Biochemist: The target is an ester cyclase from Halobacteria: MQASVVGTNVTEEREPMAATEETNKQLVRRSNDEIWGDGNLDIIEGYVADDYVEHNAASPQTIHGPEGYKENVQIVRSAFPDLEVTTEDVIAEDDKVVTRYTLRGTHEGELMGIEPTGKTIEVQGISIGRFEDETVVEGWSVIDMMSMMQQLGIVETPG

The starting binder is a nanobody, numbered sequentially along its chain: QVQLQESGGGLVQAGGSLRLSCAASGRTSLINTMGWFRQAPGKEREFVTAIFWSLGVTNYADSVKGRFTISRDNAKNTAYLQMNSLKPEDTAVYYCAGSSQIVMKKPSKVDYWGQGTQVTVSS

Folding the sequences together gives this model.
Amino acid sequence: MQASVVGTNVTEEREPMAATEETNKQLVRRSNDEIWGDGNLDIIEGYVADDYVEHNAASPQTIHGPEGYKENVQIVRSAFPDLEVTTEDVIAEDDKVVTRYTLRGTHEGELMGIEPTGKTIEVQGISIGRFEDETVVEGWSVIDMMSMMQQLGIVETPG
Amino acid sequence: QVQLQESGGGLVQAGGSLRLSCAASGRTSLINTMGWFRQAPGKEREFVTAIFWSLGVTNYADSVKGRFTISRDNAKNTAYLQMNSLKPEDTAVYYCAGSSQIVMKKPSKVDYWGQGTQVTVSS
Repeated sequence: MQASVVGTNVTEEREPMAATEETNKQLVRRSNDEIWGDGNLDIIEGYVADDYVEHNAASPQTIHGPEGYKENVQIVRSAFPDLEVTTEDVIAEDDKVVTRYTLRGTHEGELMGIEPTGKTIEVQGISIGRFEDETVVEGWSVIDMMSMMQQLGIVETPG
Repeated sequence: QVQLQESGGGLVQAGGSLRLSCAASGRTSLINTMGWFRQAPGKEREFVTAIFWSLGVTNYADSVKGRFTISRDNAKNTAYLQMNSLKPEDTAVYYCAGSSQIVMKKPSKVDYWGQGTQVTVSS
């Protein structure tokens, strides 16, 4: 503790939760822009915890660690080489960040058994990330899979 | 590890009906899509039908459309195949199939196979 004057300069105070929440929101925005948008896989090791687990309602497989995270990014970007991620809302409370986003891209590679269609998608998703020490340790994600399948021509669009 | 247990096969007269069941056990969270392939003597396994589990989206081979219906029971992790208006050409070993893929129309997309059940349609 460094105390030199009454009521000031206490450097041992824990970071306020609001400042931690803001830092975590910035990390999510960076991830969306640099990893998913630009394909910068080099920063995944510093962003994603070694014991990271991601749950996805549309996928049976749980994603594990930086390697699993990287593989998932590569799969999606291979399917949509021009992938763009727009962050629509970012909400943080305590150690969690909720993000609403829009994915755009052209379907030029295989995705989950779907052969390239050449069609463009624009779909919304929501994710929750749980953070510890500026790294994401657990995630949950859902995308509008029905809309994506309709846009790709796999499911009939309602009249 | 996922196990797929099939039941419901048998012998039926042309025009009749059968219902197949496929129960998934183990790490069933690894399965996005369940369905059936079939293999007639001397032929390759061919796609029959599949259901994308979370959304209930179904696909059917042209040869069975309007006659076969796939459905699911989430509580039992079980898919059902109702086969109506059966024809002798439907005679085959029917294999339950599971996949982590959204679309499972080729054997190469299948991650888990059932043991197979014989369906025989007599003329």

How does it sit?

Structural biologist: The structures and binding outcomes here are all computed predictions, not measurements. The binder's CDR2 residues F52, L55 and V57 cover a helical patch of target methionines, M145, M146 and M149. In CDR3, I102 reaches the same patch, and both it and V103 form backbone hydrogen bonds with target loop residue M112. CDR1 rests against target P60.

Biochemist: Binder S29 only grazes target P60. How does binding shift, if at all, with S29G?

Structural biologist: Predicted binding hardly shifts, so the starting design remains our reference. Glycine also grazes P60, suggesting the serine side chain adds little. Binder F52 loses contact with target M145, at no evident cost.

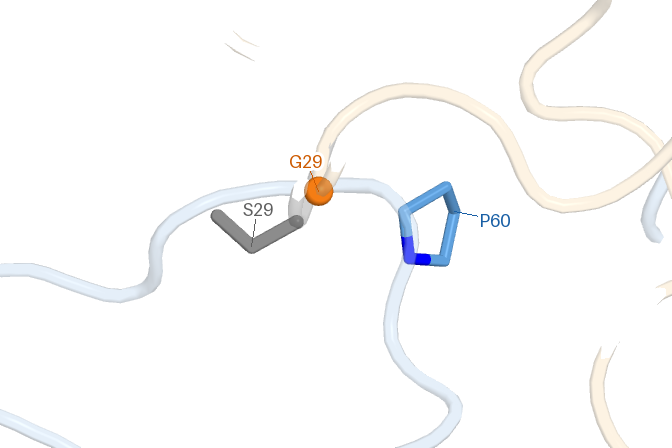
S29G beside target P60, with the old side chain gray, the new residue orange and the target blue. Throughout, dashed lines are the polar contacts of just the one model drawn; the text follows the consensus of the predictions, so the two can differ.

Biochemist: Binder V57 lies against target M146, M149 and V155. Is V57Y going to bind worse?

Structural biologist: Yes, it is predicted to. No reliable pose emerges, so crowding by the larger ring is only a guess.

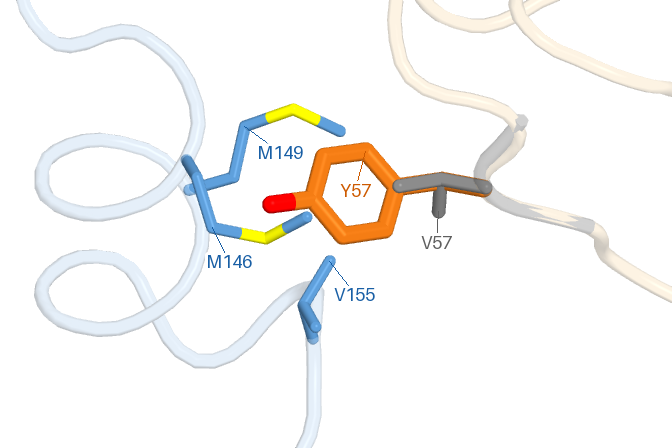
V57Y laid onto the earlier design's pose, with target M146, M149 and V155.

Biochemist: Binder S54 has no steady partner, I102 touches target M112, M145 and M149, and binder K109 forms a salt bridge with target E110. Is combining S54I, I102Q and K109I an improvement?

Structural biologist: No, a predicted regression, with an uncertain pose. Putting a polar amide among methionines or losing the salt bridge could hurt, but the mutations can't be separated.

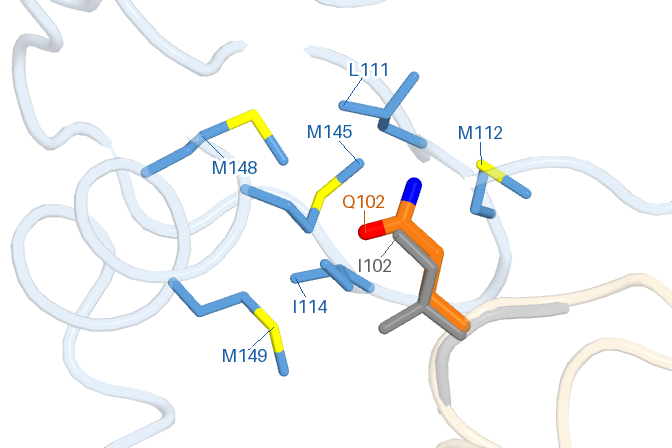
I102Q overlaid on the earlier pose, with target M112, M145 and M149.

Biochemist: How does binding shift with I102M alone, among those same target methionines?

Structural biologist: Downward, in the prediction, and without a dependable pose. Methionine is still hydrophobic, so shape or rigidity probably matters too.

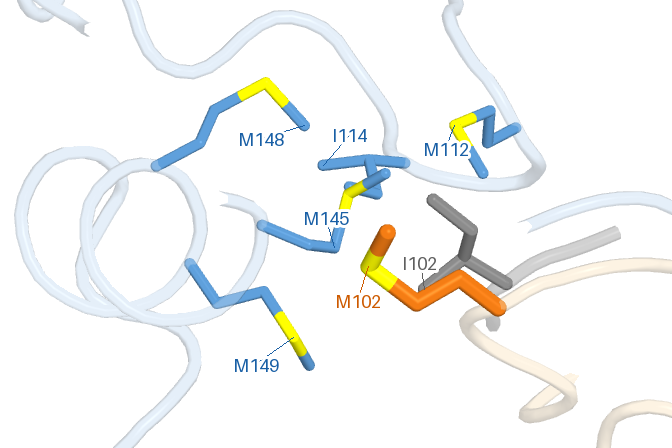
I102M with target M112, M145, M148 and M149.

Biochemist: Binder L30 rests on target P60. Will L30Q bind worse?

Structural biologist: Yes, computed binding is worse. The placement is unresolved, though glutamine may suit the nonpolar proline ring less well in this reference.

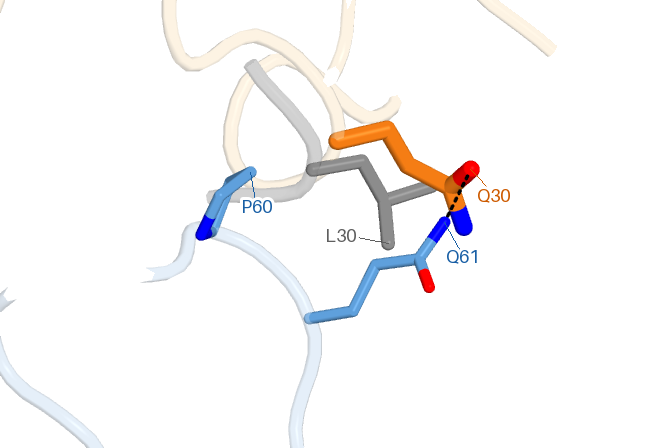
L30Q with target P60 and Q61.

Biochemist: Binder F52 contacts target M145 and M149. Does F52L improve binding?

Structural biologist: No, it is expected to weaken it. There is no trustworthy pose, but aromatic rings pair well with methionine sulfur, which leucine may miss out on.

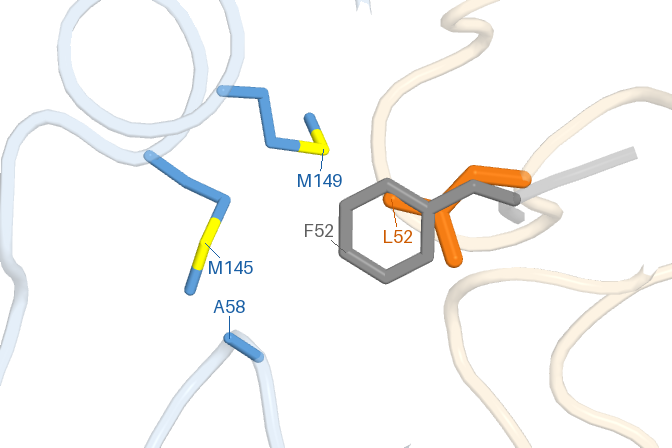
F52L with target A58, M145 and M149.

Biochemist: Binder Q101 lies against target M112 and G113, hydrogen-bonding to the G113 backbone. Which way does Q101M move binding, if at all?

Structural biologist: Upward, by prediction, and this mutant becomes the reference. Methionine keeps both packing partners without the hydrogen bond, so nonpolar contact seems more useful here.

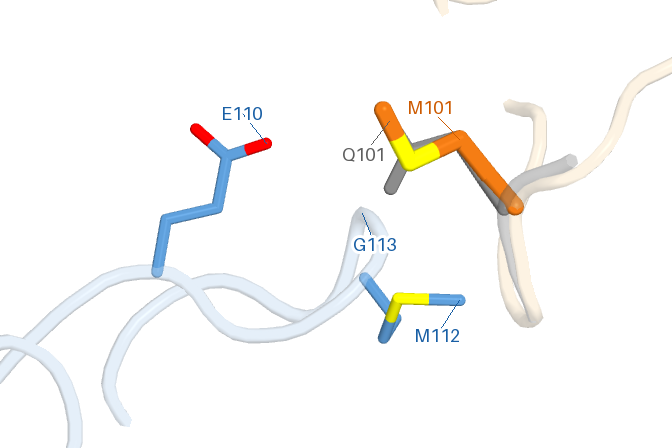
Q101M with target E110, M112 and G113.

Biochemist: Binder I102 still touches target M112, M145 and M149. Is I102W going to bind worse?

Structural biologist: No, better in the model, so it joins Q101M in the reference. Tryptophan keeps those contacts and the backbone hydrogen bond, and also reaches target L111 and M148. Its broad ring probably fills the space between loop and helix more fully, although binder V57 loses touch with target M149.

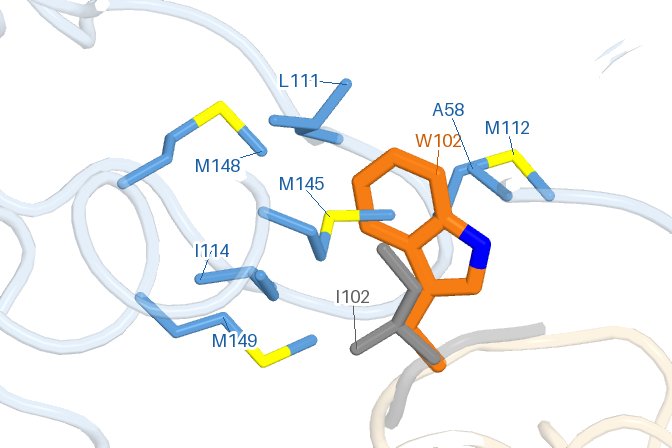
I102W with target L111, M112, M145, M148 and M149.

Biochemist: With binder W102 spanning that loop and helix, is W102M an improvement?

Structural biologist: No, a large predicted regression. Methionine keeps the backbone bond and the methionine neighbors, trading target L111 for I114. Binder V57 regains target M149, while binder F52 loses target M145. A flexible chain apparently can't replace a broad, rigid ring.

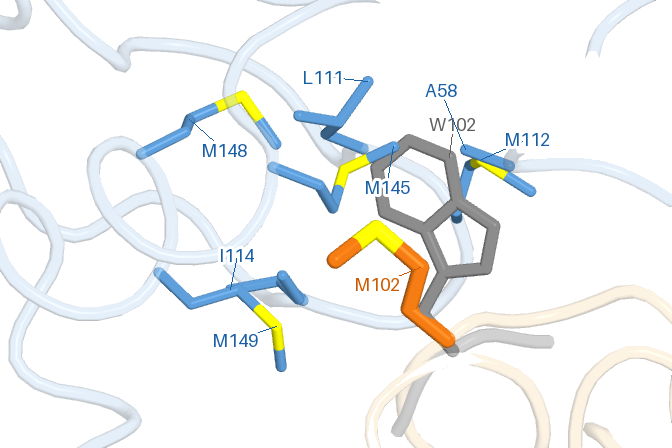
W102M with target L111, M112, I114, M145 and M148.

Biochemist: Binder F52 and W102 share target M145 and M149, and binder K109 pairs with target E110. How does binding shift with F52L, W102L and K109D together?

Structural biologist: Modelled binding falls. L52 retains only target M149, L102 only target M112 and M145, and D109 has no steady partner. Reduced packing and an acid near E110 are both plausible causes, with neither isolated.

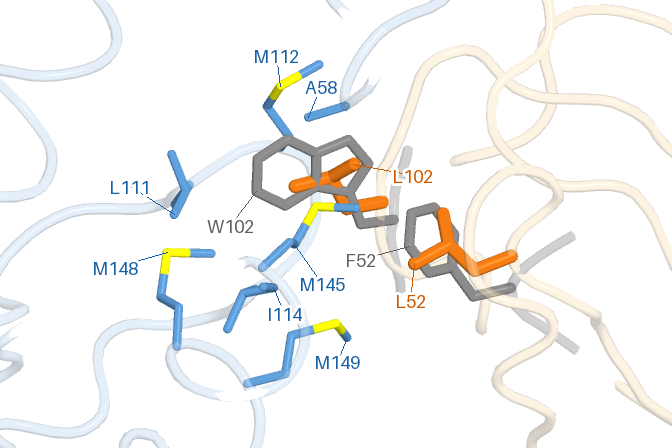
W102L and F52L with target M112, M145, M148 and M149.

Biochemist: Binder L55 touches target M145 and M146, V57 touches target M146 and V155, and M101 touches target M112 and G113. Will a mutant with L55I, V57T and M101V bind worse?

Structural biologist: Yes, worse by prediction. All three keep their partners, so the contacts don't explain the loss.

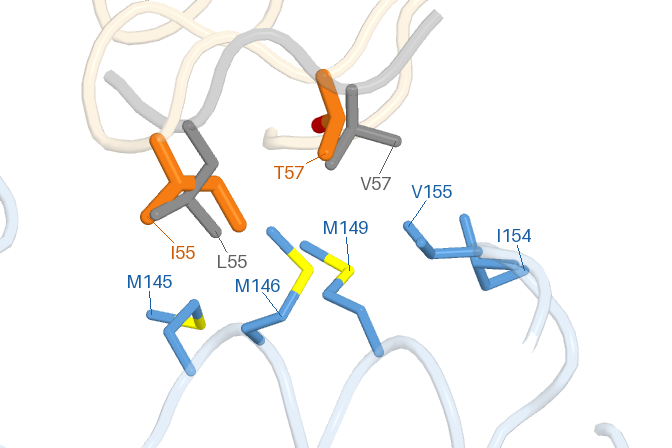
L55I and V57T with target M145, M146 and V155.

Biochemist: Binder S29 now rests on target P60, S100 grazes target M112, and binder M104 has no steady contact. Do S29D, S100N and M104I together improve binding?

Structural biologist: Yes, a predicted improvement, and all three enter the reference. D29 stays on P60, N100 brushes target Q61 and M112, and I104 still lacks a steady partner. Binder V57 regains target M149. These small changes don't reveal which mutation helps.

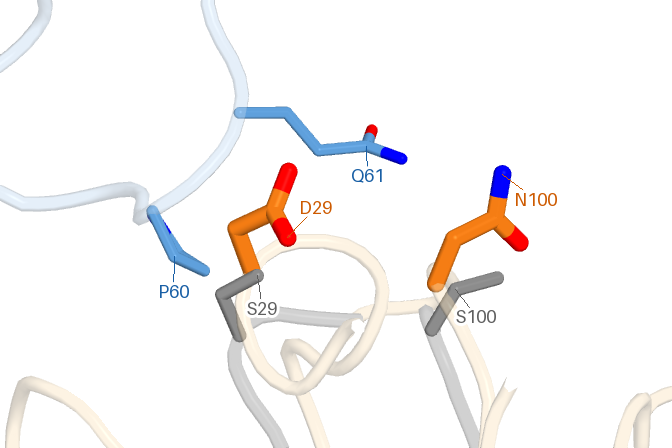
S29D and S100N with target P60 and Q61.

Biochemist: Binder D29 sits on target P60, L30 now just brushes target Q61, and binder W102 occupies the methionine patch. What happens to binding with D29S, L30E and W102M?

Structural biologist: It drops sharply in the prediction. S29 keeps P60, E30 has no steady contact, and M102 misses target L111 and M148. Binder N32, F52 and S54 also lose contacts with target S59, M145 and A58, respectively. Losing tryptophan probably contributes, given its earlier effect alone.

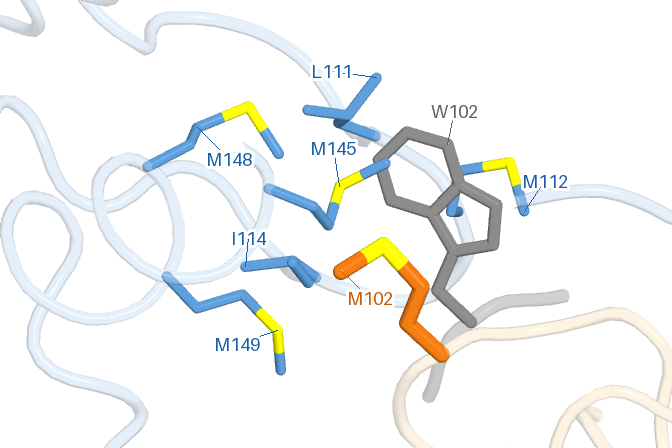
W102M with target L111, M112, M145, M148 and M149.

Biochemist: Binder S54 now touches target A58 and hydrogen-bonds to its backbone. Is S54Y going to bind worse?

Structural biologist: No, about equally in the model, so the reference keeps serine. Tyrosine lies against target A57, A58 and M145, perhaps offsetting the lost hydrogen bond with extra packing.

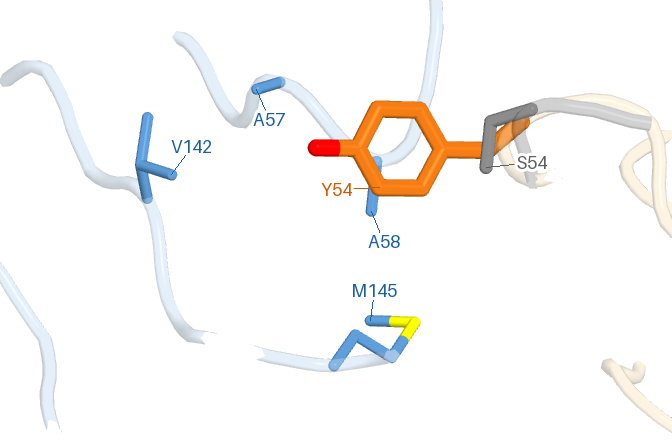
S54Y with target A57, A58, V142 and M145.

Biochemist: Binder W102 contacts target L111, M112, M145, M148 and M149. Does W102L alone represent an improvement?

Structural biologist: No, predicted binding is far worse. Leucine keeps the backbone bond but reaches only M112 and M145, probably underfilling the site. Binder S54 also loses target A58, and binder N32 exchanges its hydrogen bond to target S59 for contact with P60.

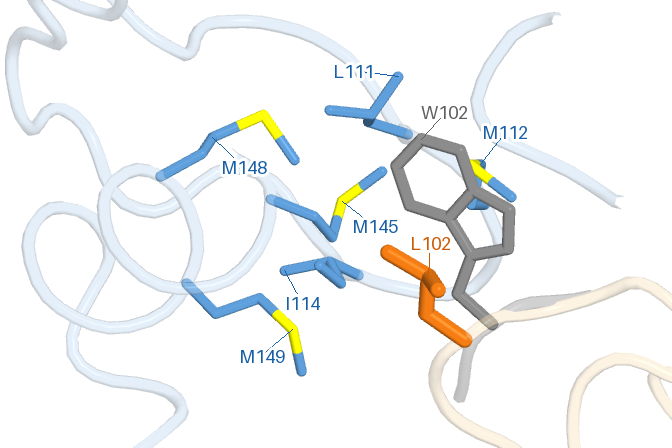
W102L with target L111, M112, M145, M148 and M149.

Biochemist: Binder I31 skims target P60. Does I31V shift binding either way?

Structural biologist: No appreciable shift is predicted, and the reference stands. Valine has no steady contact, and binder V57 loses target M149. Position 31 appears peripheral.

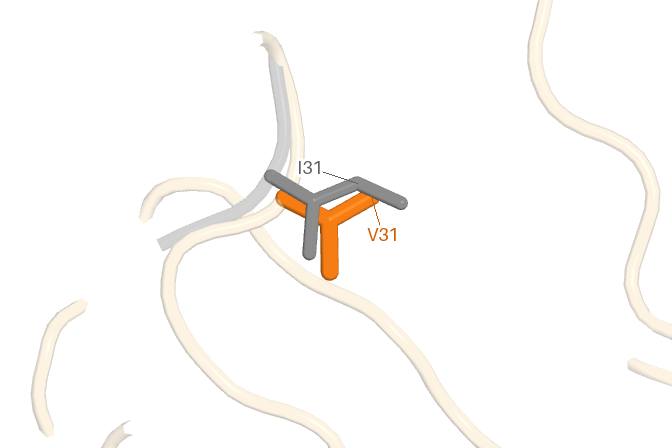
I31V, with no target residue close enough to draw.

Biochemist: Binder L30 makes only glancing contact with target Q61. Will L30S bind worse?

Structural biologist: No, it is expected to bind about equally, so leucine stays. Serine also brushes Q61, and binder V57 again loses target M149. L30Q may have hurt earlier because leucine then packed against target P60.

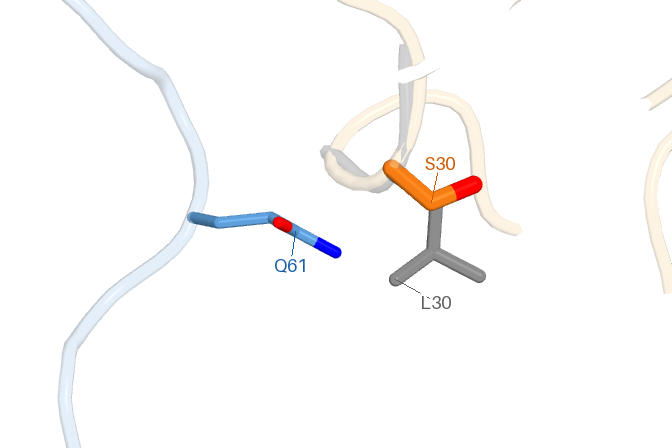
L30S with target Q61.

Biochemist: Which design comes out best overall?

Structural biologist: The one carrying S29D, S100N, Q101M, I102W and M104I: QVQLQESGGGLVQAGGSLRLSCAASGRTDLINTMGWFRQAPGKEREFVTAIFWSLGVTNYADSVKGRFTISRDNAKNTAYLQMNSLKPEDTAVYYCAGSNMWVIKKPSKVDYWGQGTQVTVSS

It is predicted to bind far better than the start, with moderate confidence in the modelled interface.

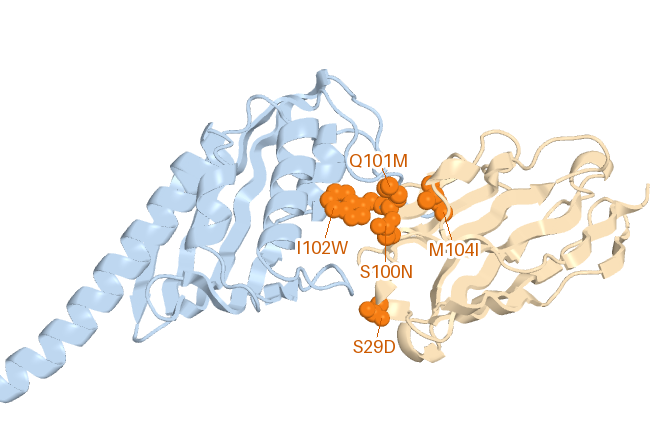
The final complex, with the target pale blue, the binder pale orange and side chains that differ from the start as orange spheres.

Biochemist: So what does this target want from a binder?

Structural biologist: The predictions favor aromatic and nonpolar cover for its methionines. Above all, that means tryptophan at binder position 102, bridging target L111 and M112 to M145, M148 and M149, with the backbones of binder 102 and 103 bonded to M112. Around it, they favor binder M101, aromatic F52, and aliphatic L55 and V57.

At the rim, binder N32 and S54 hydrogen-bond to target S59 and A58, and binder K65 and K109 pair with target E156 and E110, though no mutant isolates either salt bridge. Binder D29, N100 and I104 are supported only as a group, while S54Y, I31V and L30S are each tolerated in the best design.

The predictions argue against tyrosine at binder 57, leucine at 52 and, most strongly, replacing the tryptophan at 102 with methionine or leucine.